Antibody Fv variants against an EthD domain-containing protein

Target, an EthD domain-containing protein from leotiomyceta (possibly one domain of it): MATVILQYPVGHDFDIEYYVKTHLPIADKVWGPEGLKSWEVIKLGGESPYQIYTVLKWESAAAFQKAAVSEGAKVVQDDVKNFTTAAPVLVFGEAVGAS

Starting Fv: VH: EVQLVESGGGLVKPGGSLRLSCAASGFTFSDDMMHWVRQTPEKRLEWVATIWPGGDEKYFPDSVKGRFTISRDNAKNSLYLQMNSLRAEDTAVYYCARSKLDETTGLYYGMDVWGQGTTVTVSS VL: DIVMTQTPLSLSVTPGQPASISCKSSQRLLSLFGTIFLNWYLQKPGQSPQLLIYYASNRASGVPDRFSGSGSGTDFTLKISRVEAEDVGVYYCMQSVRIKKTFGGGTKVEIK

This is the structural model for those sequences.
């Protein structure tokens, strides 16, 4: 199971309702068959340099890598303009523990 | 030292076949995405094929799709390009190249290691 | 297919002077993950291409800091702050936004 975290910086408009109710369902439709297992959107508070974290769980690193270059990725990419001008900062990892 | 060495180039008539090999050393070959890129006599660089580390996903541009096949033997640290139905426009220096995993993003980036190239000439 | 257009076709540069190379793409190269899949390569005379820049602005290992990449959207620039004799060769941009990869036509840099 591979974890992808998208960190959206502060200083940009971000339509959270569109993101959660429209954008993530588009991404789930495109990438669910490609190995996307779950998504979670976290609104950050305080003086964080980021306003939104999106946590994506993929069945494997290979599944994420293939999905990222797929033709379906264009559909997800073309929708970004509808909720933010921010470019996320991507980090990737593997879970080493959970409850 | 990380190294890629191509072989198998030569002169072939139109409609013929040729198999290129690429021997890898100095890195964990099975972890990396591998490519073939050719350089035409006009010095244009053209992507020819990509194969994923496991060998199960293969990609080609329309110009060679159906004529070229890419494969890898991870036990032998070897990459191959089978070229069939060769045409004059396939004349080029053929390079193998690897893409390294960016551990921060989980994505492959750039072609950071290239071989020296092997020359394929398709001529009557 | 994404067309990559490089300008100029060639440059002659006095040693120690700056050089600038433009690469324009027919489509945006920003991934939905915030990465810009634009690479720069240098092919020195008699050699194979070598990676200089990835993600539009990140220098590859061992690349001197006189090389810098910039740009976003469809317009990208490679700059050499002080051209040296070893920088002679042909420079190529490449996009890899999705699986298909396309190269620019190349810019030849030579010493005047």
């Amino acid at each position: 199971m591979a974890t992808v975290i998208l960190q959206y910086p502060v200083g940009h408009d971000f339509d959270i309702e569109y993101y959660v109710k429209t954008h993530l369902p588009i991404a789930d439709k495109v990438w669910g068959p490609e190995g996307l297992k779950s998504w979670e959107v976290i609104k950050l508070g305080g003086e964080s340099p980021y306003q939104i974290y999106t946590v994506l769980k993929w069945e494997s690193a290979a599944a994420f890598q293939k999905a990222a270059v797929s033709e379906g990725a264009k559909v997800v990419q073309d929708d970004v303009k509808n909720f933010t001008t921010a470019a996320p900062v991507l980090v990737f990892g593997e879970a080493v523990g959970a409850s | 030292e990380v190294q890629l060495v191509e072989s198998g180039g030569g002169l072939v008539k139109p409609g013929g076949s040729l198999r290129l090999s690429c021997a890898a050393s100095g890195f964990t070959f099975s972890d990396d995405m591998m490519h073939w890129v050719r350089q035409t006599p006009e010095k244009r660089l053209e992507w020819v094929a990509t194969i994923w580390p496991g060998g199960d996903e293969k990609y080609f541009p329309d110009s060679v799709k159906g004529r070229f096949t890419i494969s890898r033997d991870n036990a032998k640290n070897s990459l191959y390009l089978q070229m069939n139905s060769l045409r004059a426009e396939d004349t080029a220096v053929y390079y193998c190249a690897r893409s390294k995993l960016d551990e921060t993003t989980g994505l492959y980036y750039g072609m950071d290691v290239w071989g020296q190239g092997t020359t394929v000439t398709v001529s009557s | 297919d994404i067309v990559m257009t490089q300008t100029p076709l060639s440059l002659s540069v006095t040693p120690g002077q700056p050089a600038s190379i433009s690469c324009k793409s027919s489509q945006r190269l920003l991934s939905l993950f915030g990465t810009i899949f634009l690479n720069w390569y240098l092919q020195k005379p008699g050699q194979s291409p070598q990676l200089l820049i990835y993600y539009a602005s990140n220098r590859a290992s061992g690349v001197p800091d006189r090389f810098s990449g910039s740009g976003s959207g469809t317009d990208f620039t490679l700059k050499i702050s002080r051209v040296e004799a070893e920088d002679v060769g042909v420079y190529y941009c490449m996009q890899s936004v999705r699986i298909k990869k396309t190269f620019g036509g190349g810019t030849k840099v030579e010493i005047k």

Residues were numbered sequentially along each chain, and antibody residues are marked heavy or light. The site combined target helix residues, including Trp31, Phe64, Gln65, Lys66, Val76 and Gln77, with strand residues Leu6, Leu90 and Phe92. Initially, CDR-L1 covered a largely hydrophobic patch around target Trp31, CDR-H3 lay across target Gln65, Leu90 and Phe92, and CDR-H2 met target Lys66. All structures and binding outcomes were computed, not measured. Each variant was built on and compared with the best design so far, called the reference.

1. Changing light Leu32 and light Phe33, both in CDR-L1, to Met was predicted to be neutral for binding. Light Met32 kept target Trp31 and Val76 but lost Ala73 and Gln77, while light Met33 lost target Ala68. A new salt bridge from light Arg98 to target Glu71 and contact between light Ile99 and target Val69 may have compensated. The starting design remained the reference.

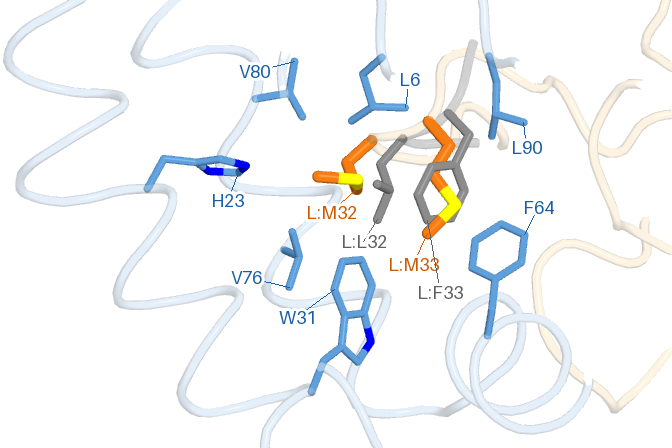
Light Leu32 to Met and light Phe33 to Met, with old side chains gray, new ones orange and target residues, including Trp31, Phe64 and Val76, blue. These views use one predicted model apiece and draw its polar contacts as dashes; a bond that most other predictions lack is treated as absent in the text.

2. For the light Leu32 to Val variant, binding was expected to be stronger than the reference's. Valine gave up target Ala73 but retained Trp31, Val76 and Gln77, and heavy Leu107 gained contact with target Gln65. The shorter hydrophobic side chain may have fitted more easily against the helices. This variant became the reference.

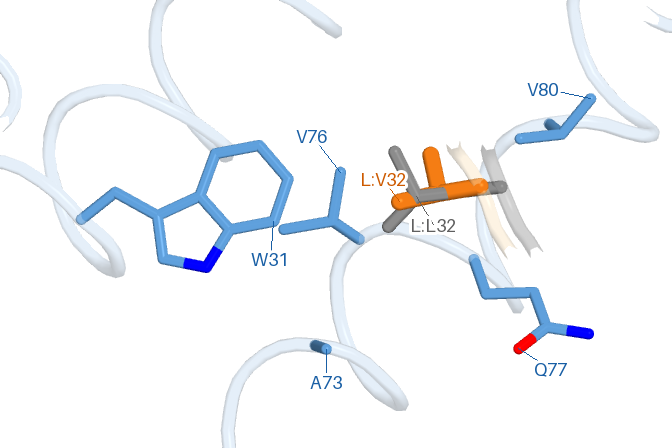
Light Leu32 to Val, near target Trp31, Val76 and Gln77.

3. After heavy Glu57 to Asp and light Thr35 to Ile, the binder showed a predicted gain in affinity. The shorter acid in CDR-H2 preserved the salt bridge to target Lys66. In CDR-L1, isoleucine settled against target Leu90, which threonine had only grazed, and light Phe33 reached target Val4. Better hydrophobic coverage of the strands was a plausible cause, although neither change was tested alone. Both were carried forward.

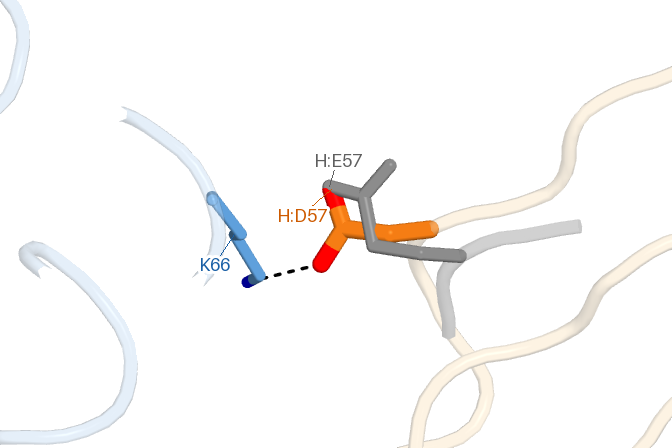
Heavy Glu57 to Asp, beside target Lys66.

4. Changing heavy Tyr108 to Asn and light Val32 to Thr hurt predicted binding. Asparagine lost most of the contact that the CDR-H3 tyrosine had made with target Gln65. Light Thr32 stayed against target Trp31 and Val76 and formed hydrogen bonds with Gln77. These apparently did not repay the loss of the ring, the added polarity beside hydrophobic residues, or both.

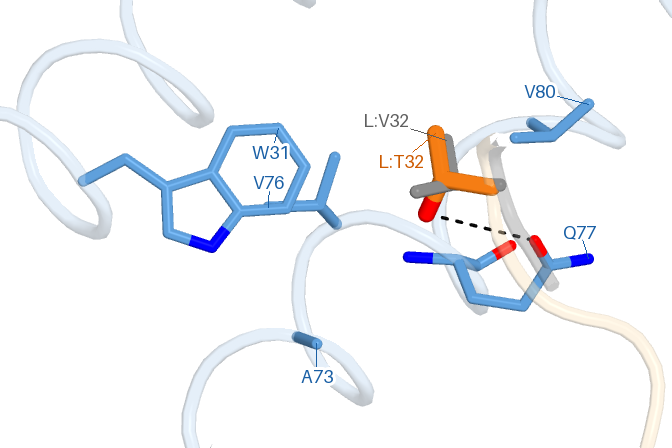
Light Val32 to Thr, near target Trp31, Val76 and Gln77.

5. With heavy Met33 to Pro and heavy Asp57 to Glu, binding was expected to be on par with the reference's. Heavy position 33, in CDR-H1, made no stable target contact with either side chain. Both acids bridged to target Lys66, suggesting that length mattered little there. Neither change was kept.

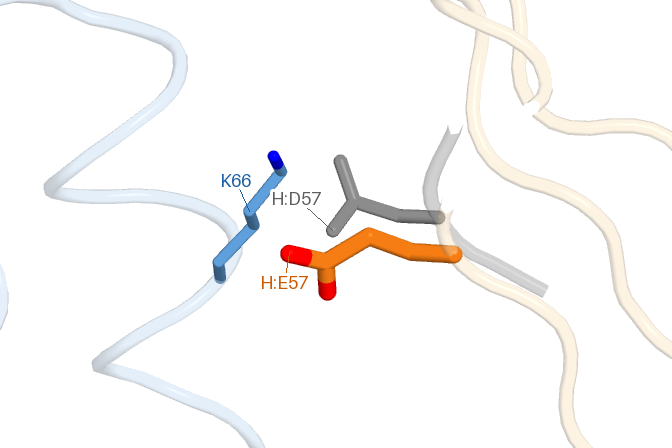
Heavy Asp57 to Glu, beside target Lys66.

6. After heavy Trp52 to Ile and light Val32 to Thr, modelled affinity fell. The broad CDR-H2 indole had rested on target Gln65 and Lys66, whereas isoleucine held neither. Light Thr32 exchanged nonpolar contact with target Gln77 for a hydrogen bond to its backbone. Either change could have caused the decline.

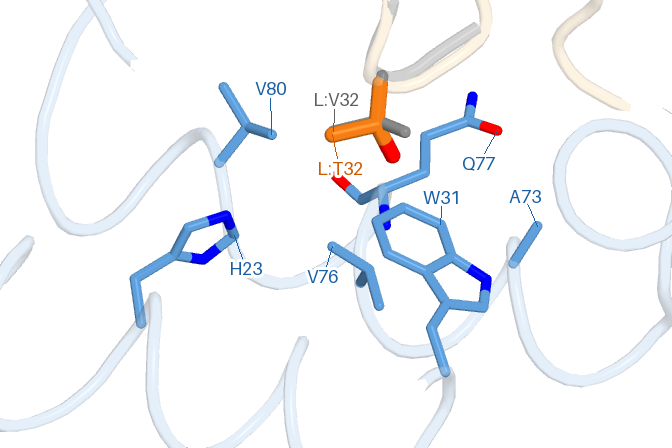
Light Val32 to Thr, with target His23, Trp31, Val76 and Gln77.

7. Changing light Phe33 to Ser and light Ser96 to Arg severely hurt predicted binding. The phenyl ring had occupied a pocket formed by target Val4, Leu6, Trp31, Phe64 and Ala68, while light Ser96 in CDR-L3 had only brushed target Val69. The variant could not be placed reliably on the target, so its contacts were unknown. An emptied pocket and crowding by arginine were both possible causes.

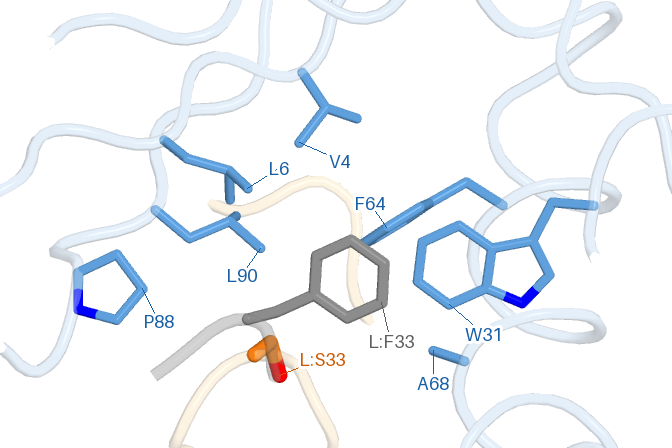
Light Phe33 to Ser, with target Val4, Leu6, Trp31 and Phe64.

8. For the light Arg98 to Trp variant, weaker binding was expected. This CDR-L3 arginine had lain against target Glu71 and Lys74. Tryptophan kept target Lys74 and added Val69 and Ala73, but left Glu71. A flexible, positive side chain probably suited this charged stretch of helix better than a bulky ring.

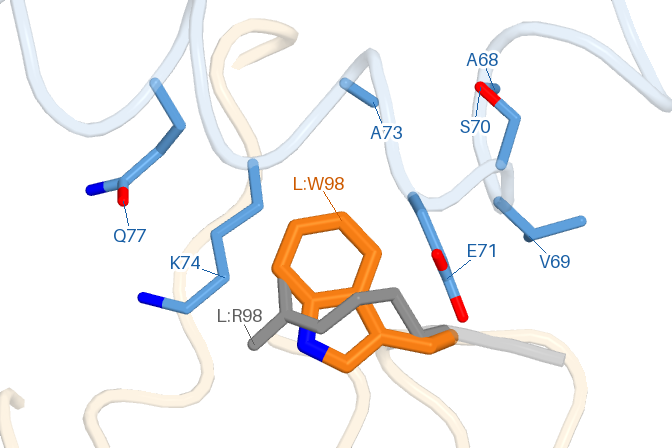
Light Arg98 to Trp, near target Val69, Glu71, Ala73 and Lys74.

9. After heavy Trp52 to Leu and light Val32 to Ile, the binder lost predicted affinity. Leucine retained target Lys66 but not Gln65. Isoleucine extended to target Val80, yet light Phe33 lost target Val4 and Leu6, and light Ile35 lost target Leu90. The extra bulk may have drawn CDR-L1 away from the strands, though its effect could not be separated from removal of the indole.

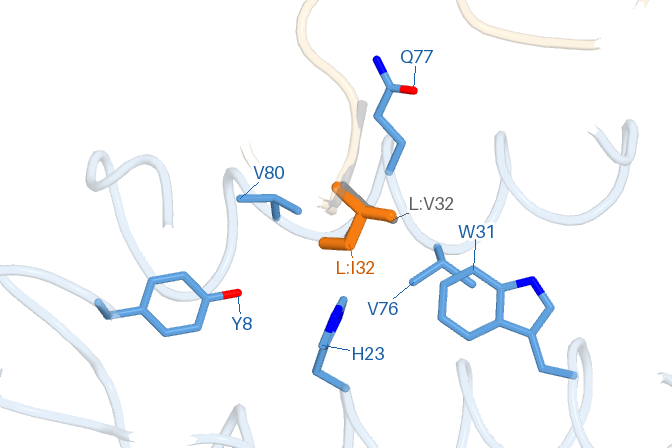
Light Val32 to Ile, near target Trp31, Val76, Gln77 and Val80.

10. Changing heavy Asp57 to Pro and light Val32 to Asp was computed to hurt binding greatly. Proline still touched target Lys66 but could not form the salt bridge. Light Asp32 kept target Gln77 while losing Trp31 and Val76, consistent with the cost of placing a charge against a nonpolar surface. Both losses may have contributed.

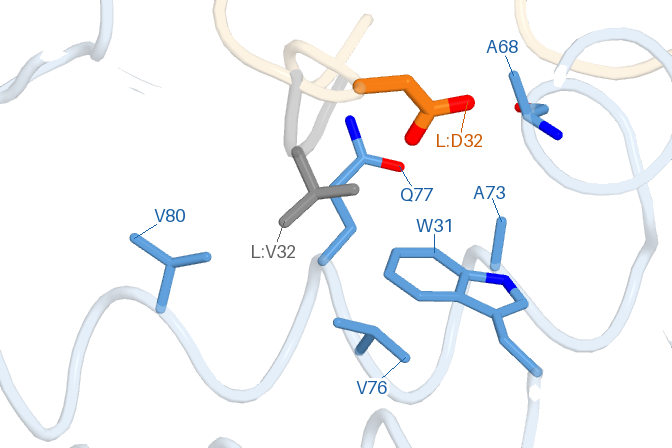
Light Val32 to Asp, with target Trp31, Val76 and Gln77.

11. With heavy Asp32 to Tyr and heavy Tyr109 to Ile, binding was expected to be stronger than the reference's. Neither position, in CDR-H1 and CDR-H3 respectively, contacted the target consistently before or after. Heavy Leu101 gained contact with target Gln65, so CDR-H3 may have shifted, but the contacts did not otherwise explain the result. This variant became the reference.

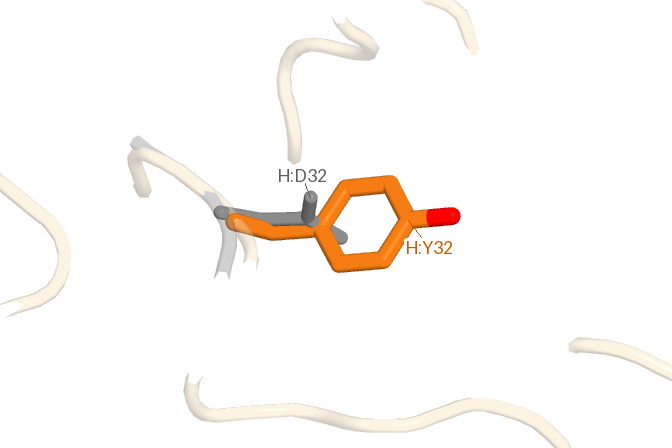
Heavy Asp32 to Tyr, with no target residue close enough to be drawn.

12. After heavy Gly106 to Ala and light Phe33 to Tyr, predicted affinity declined. Alanine, in CDR-H3, kept the backbone hydrogen bond to target Gln65 and added contact with Phe92, but heavy Leu101 and heavy Leu107 lost target Gln65 and Leu90, respectively. Tyrosine left target Val4, Phe64 and Ala68 for Val76 and Val80, and hydrogen-bonded to target His23 and, through its backbone, Gln77. Its hydroxyl may have redirected the ring toward a polar partner, although neither change was isolated.

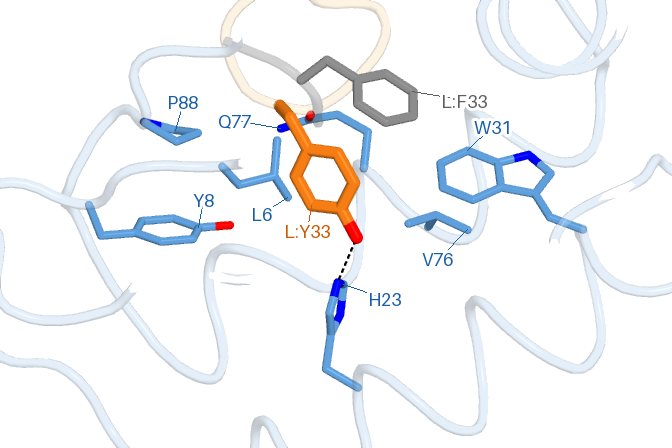
Light Phe33 to Tyr, near target Leu6, His23, Trp31 and Val76.

13. The light Phe33 to Met change alone hurt predicted binding. Methionine retained target Leu6, Trp31 and Phe64 but missed Val4 and Ala68, suggesting that a flexible chain filled the pocket less completely than a ring. In variant 1, the accompanying change or the different reference may have masked this cost.

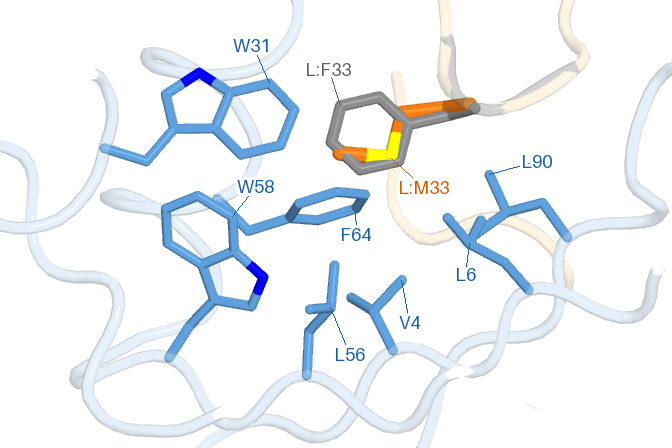
Light Phe33 to Met, with target Val4, Leu6, Trp31 and Phe64.

14. For the heavy Leu101 to Ile variant, expected binding was about level with the reference's. Isoleucine only skimmed target Gln65, where the CDR-H3 leucine had made firmer contact. That contact therefore seemed to contribute little and was unlikely to explain variant 11 by itself. Leucine was retained.

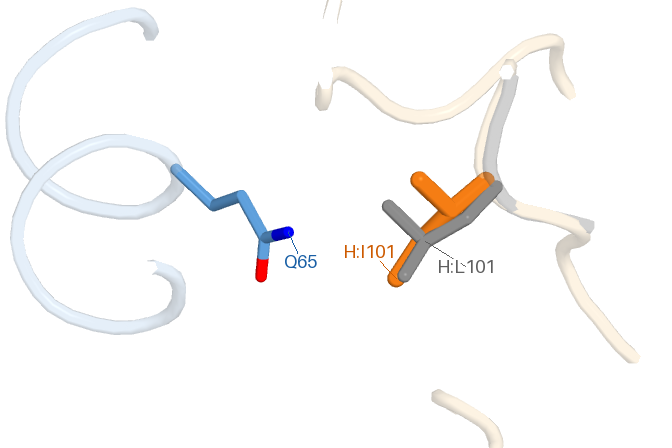
Heavy Leu101 to Ile, beside target Gln65.

15. After heavy Gly106 to Leu and light Phe33 to Met, the binder showed a large loss in predicted affinity. Methionine again missed target Val4 and Ala68. Heavy Leu106 kept the backbone hydrogen bond to target Gln65 and reached Phe92, while heavy Leu101 lost target Gln65. The loss exceeded that from methionine alone, suggesting that a bulky replacement for glycine strained or crowded CDR-H3.

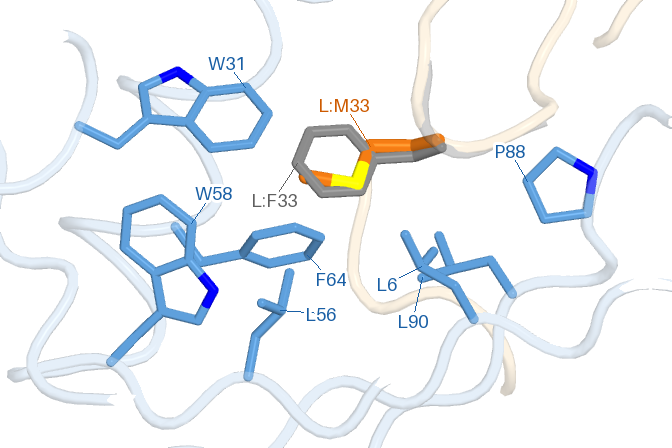
Light Phe33 to Met, near target Leu6, Trp31, Phe64 and Leu90.

16. The heavy Thr105 to Tyr change was neutral for modelled binding. Both side chains rested on target Leu90 from CDR-H3. Light Phe33 gained contact with that leucine as heavy Leu107 lost it, and the backbone hydrogen bond between heavy Thr104 and target Phe92 disappeared. Gains and losses apparently balanced, and threonine was retained.

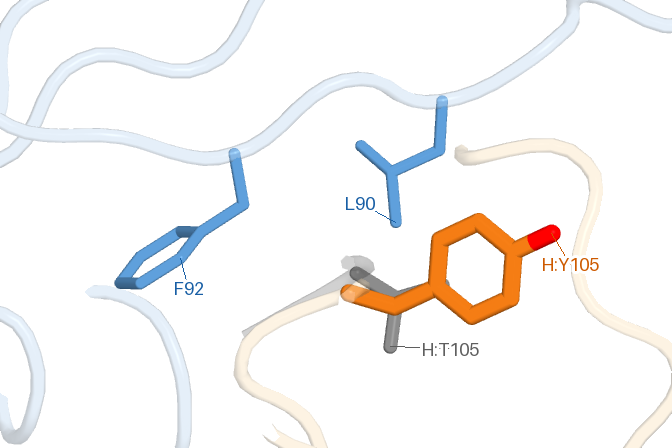
Heavy Thr105 to Tyr, beside target Leu90 and Phe92.

17. With light Ser31 to Thr and light Phe33 to Asp, binding was expected to be far weaker than the reference's. Light Ser31, in CDR-L1, had made only marginal contact with target Gln77, whereas light Phe33 had filled the hydrophobic pocket. No dependable model of the complex emerged. Replacing the ring with a charge was the likelier cause, but the changes were not separated.

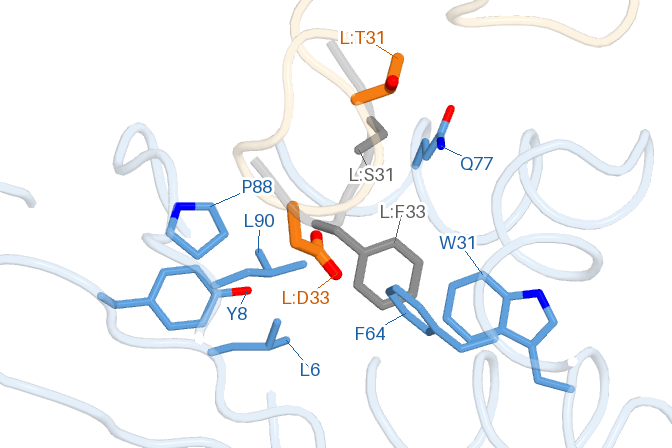
Light Ser31 to Thr and light Phe33 to Asp, with target Leu6, Trp31, Phe64 and Gln77.

The best design was variant 11, which had a confidently modelled interface and far better predicted binding than the start. It carried light Leu32 to Val, light Thr35 to Ile, heavy Asp32 to Tyr, heavy Glu57 to Asp and heavy Tyr109 to Ile.

Final Fv: VH: EVQLVESGGGLVKPGGSLRLSCAASGFTFSDYMMHWVRQTPEKRLEWVATIWPGGDDKYFPDSVKGRFTISRDNAKNSLYLQMNSLRAEDTAVYYCARSKLDETTGLYIGMDVWGQGTTVTVSS VL: DIVMTQTPLSLSVTPGQPASISCKSSQRLLSVFGIIFLNWYLQKPGQSPQLLIYYASNRASGVPDRFSGSGSGTDFTLKISRVEAEDVGVYYCMQSVRIKKTFGGGTKVEIK

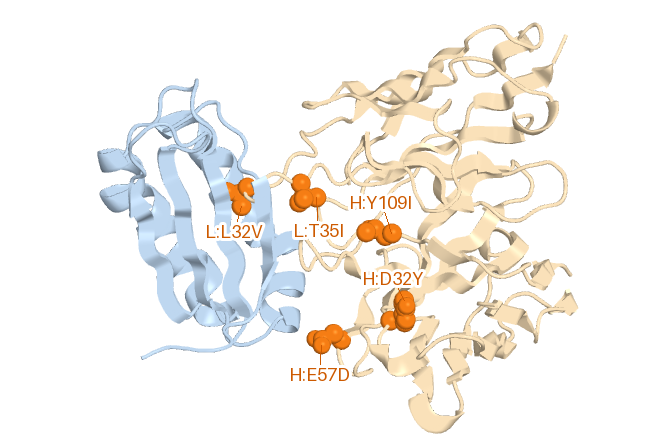
The final complex, with the target pale blue, the binder pale orange and side chains that differ from the start as orange spheres.

Overall, the predictions favored a hydrophobic CDR-L1: light Phe33 in the pocket between the target's strands and helices, compact light Val32 against target Trp31 and Val76, and probably light Ile35 on target Leu90. Around this core, they favored light Arg98 beside target Glu71 and Lys74. Paired changes also pointed to aromatic heavy Trp52 and heavy Tyr108 over target Gln65, either acid at heavy position 57 for target Lys66, and glycine at heavy position 106. Heavy Tyr32 and heavy Ile109 were favored as a pair, apparently indirectly. The predictions argued against polar or charged residues at light positions 32 and 33, removal of the interface's aromatic rings, and added bulk at heavy position 106 or light position 98, even where it brought new contacts.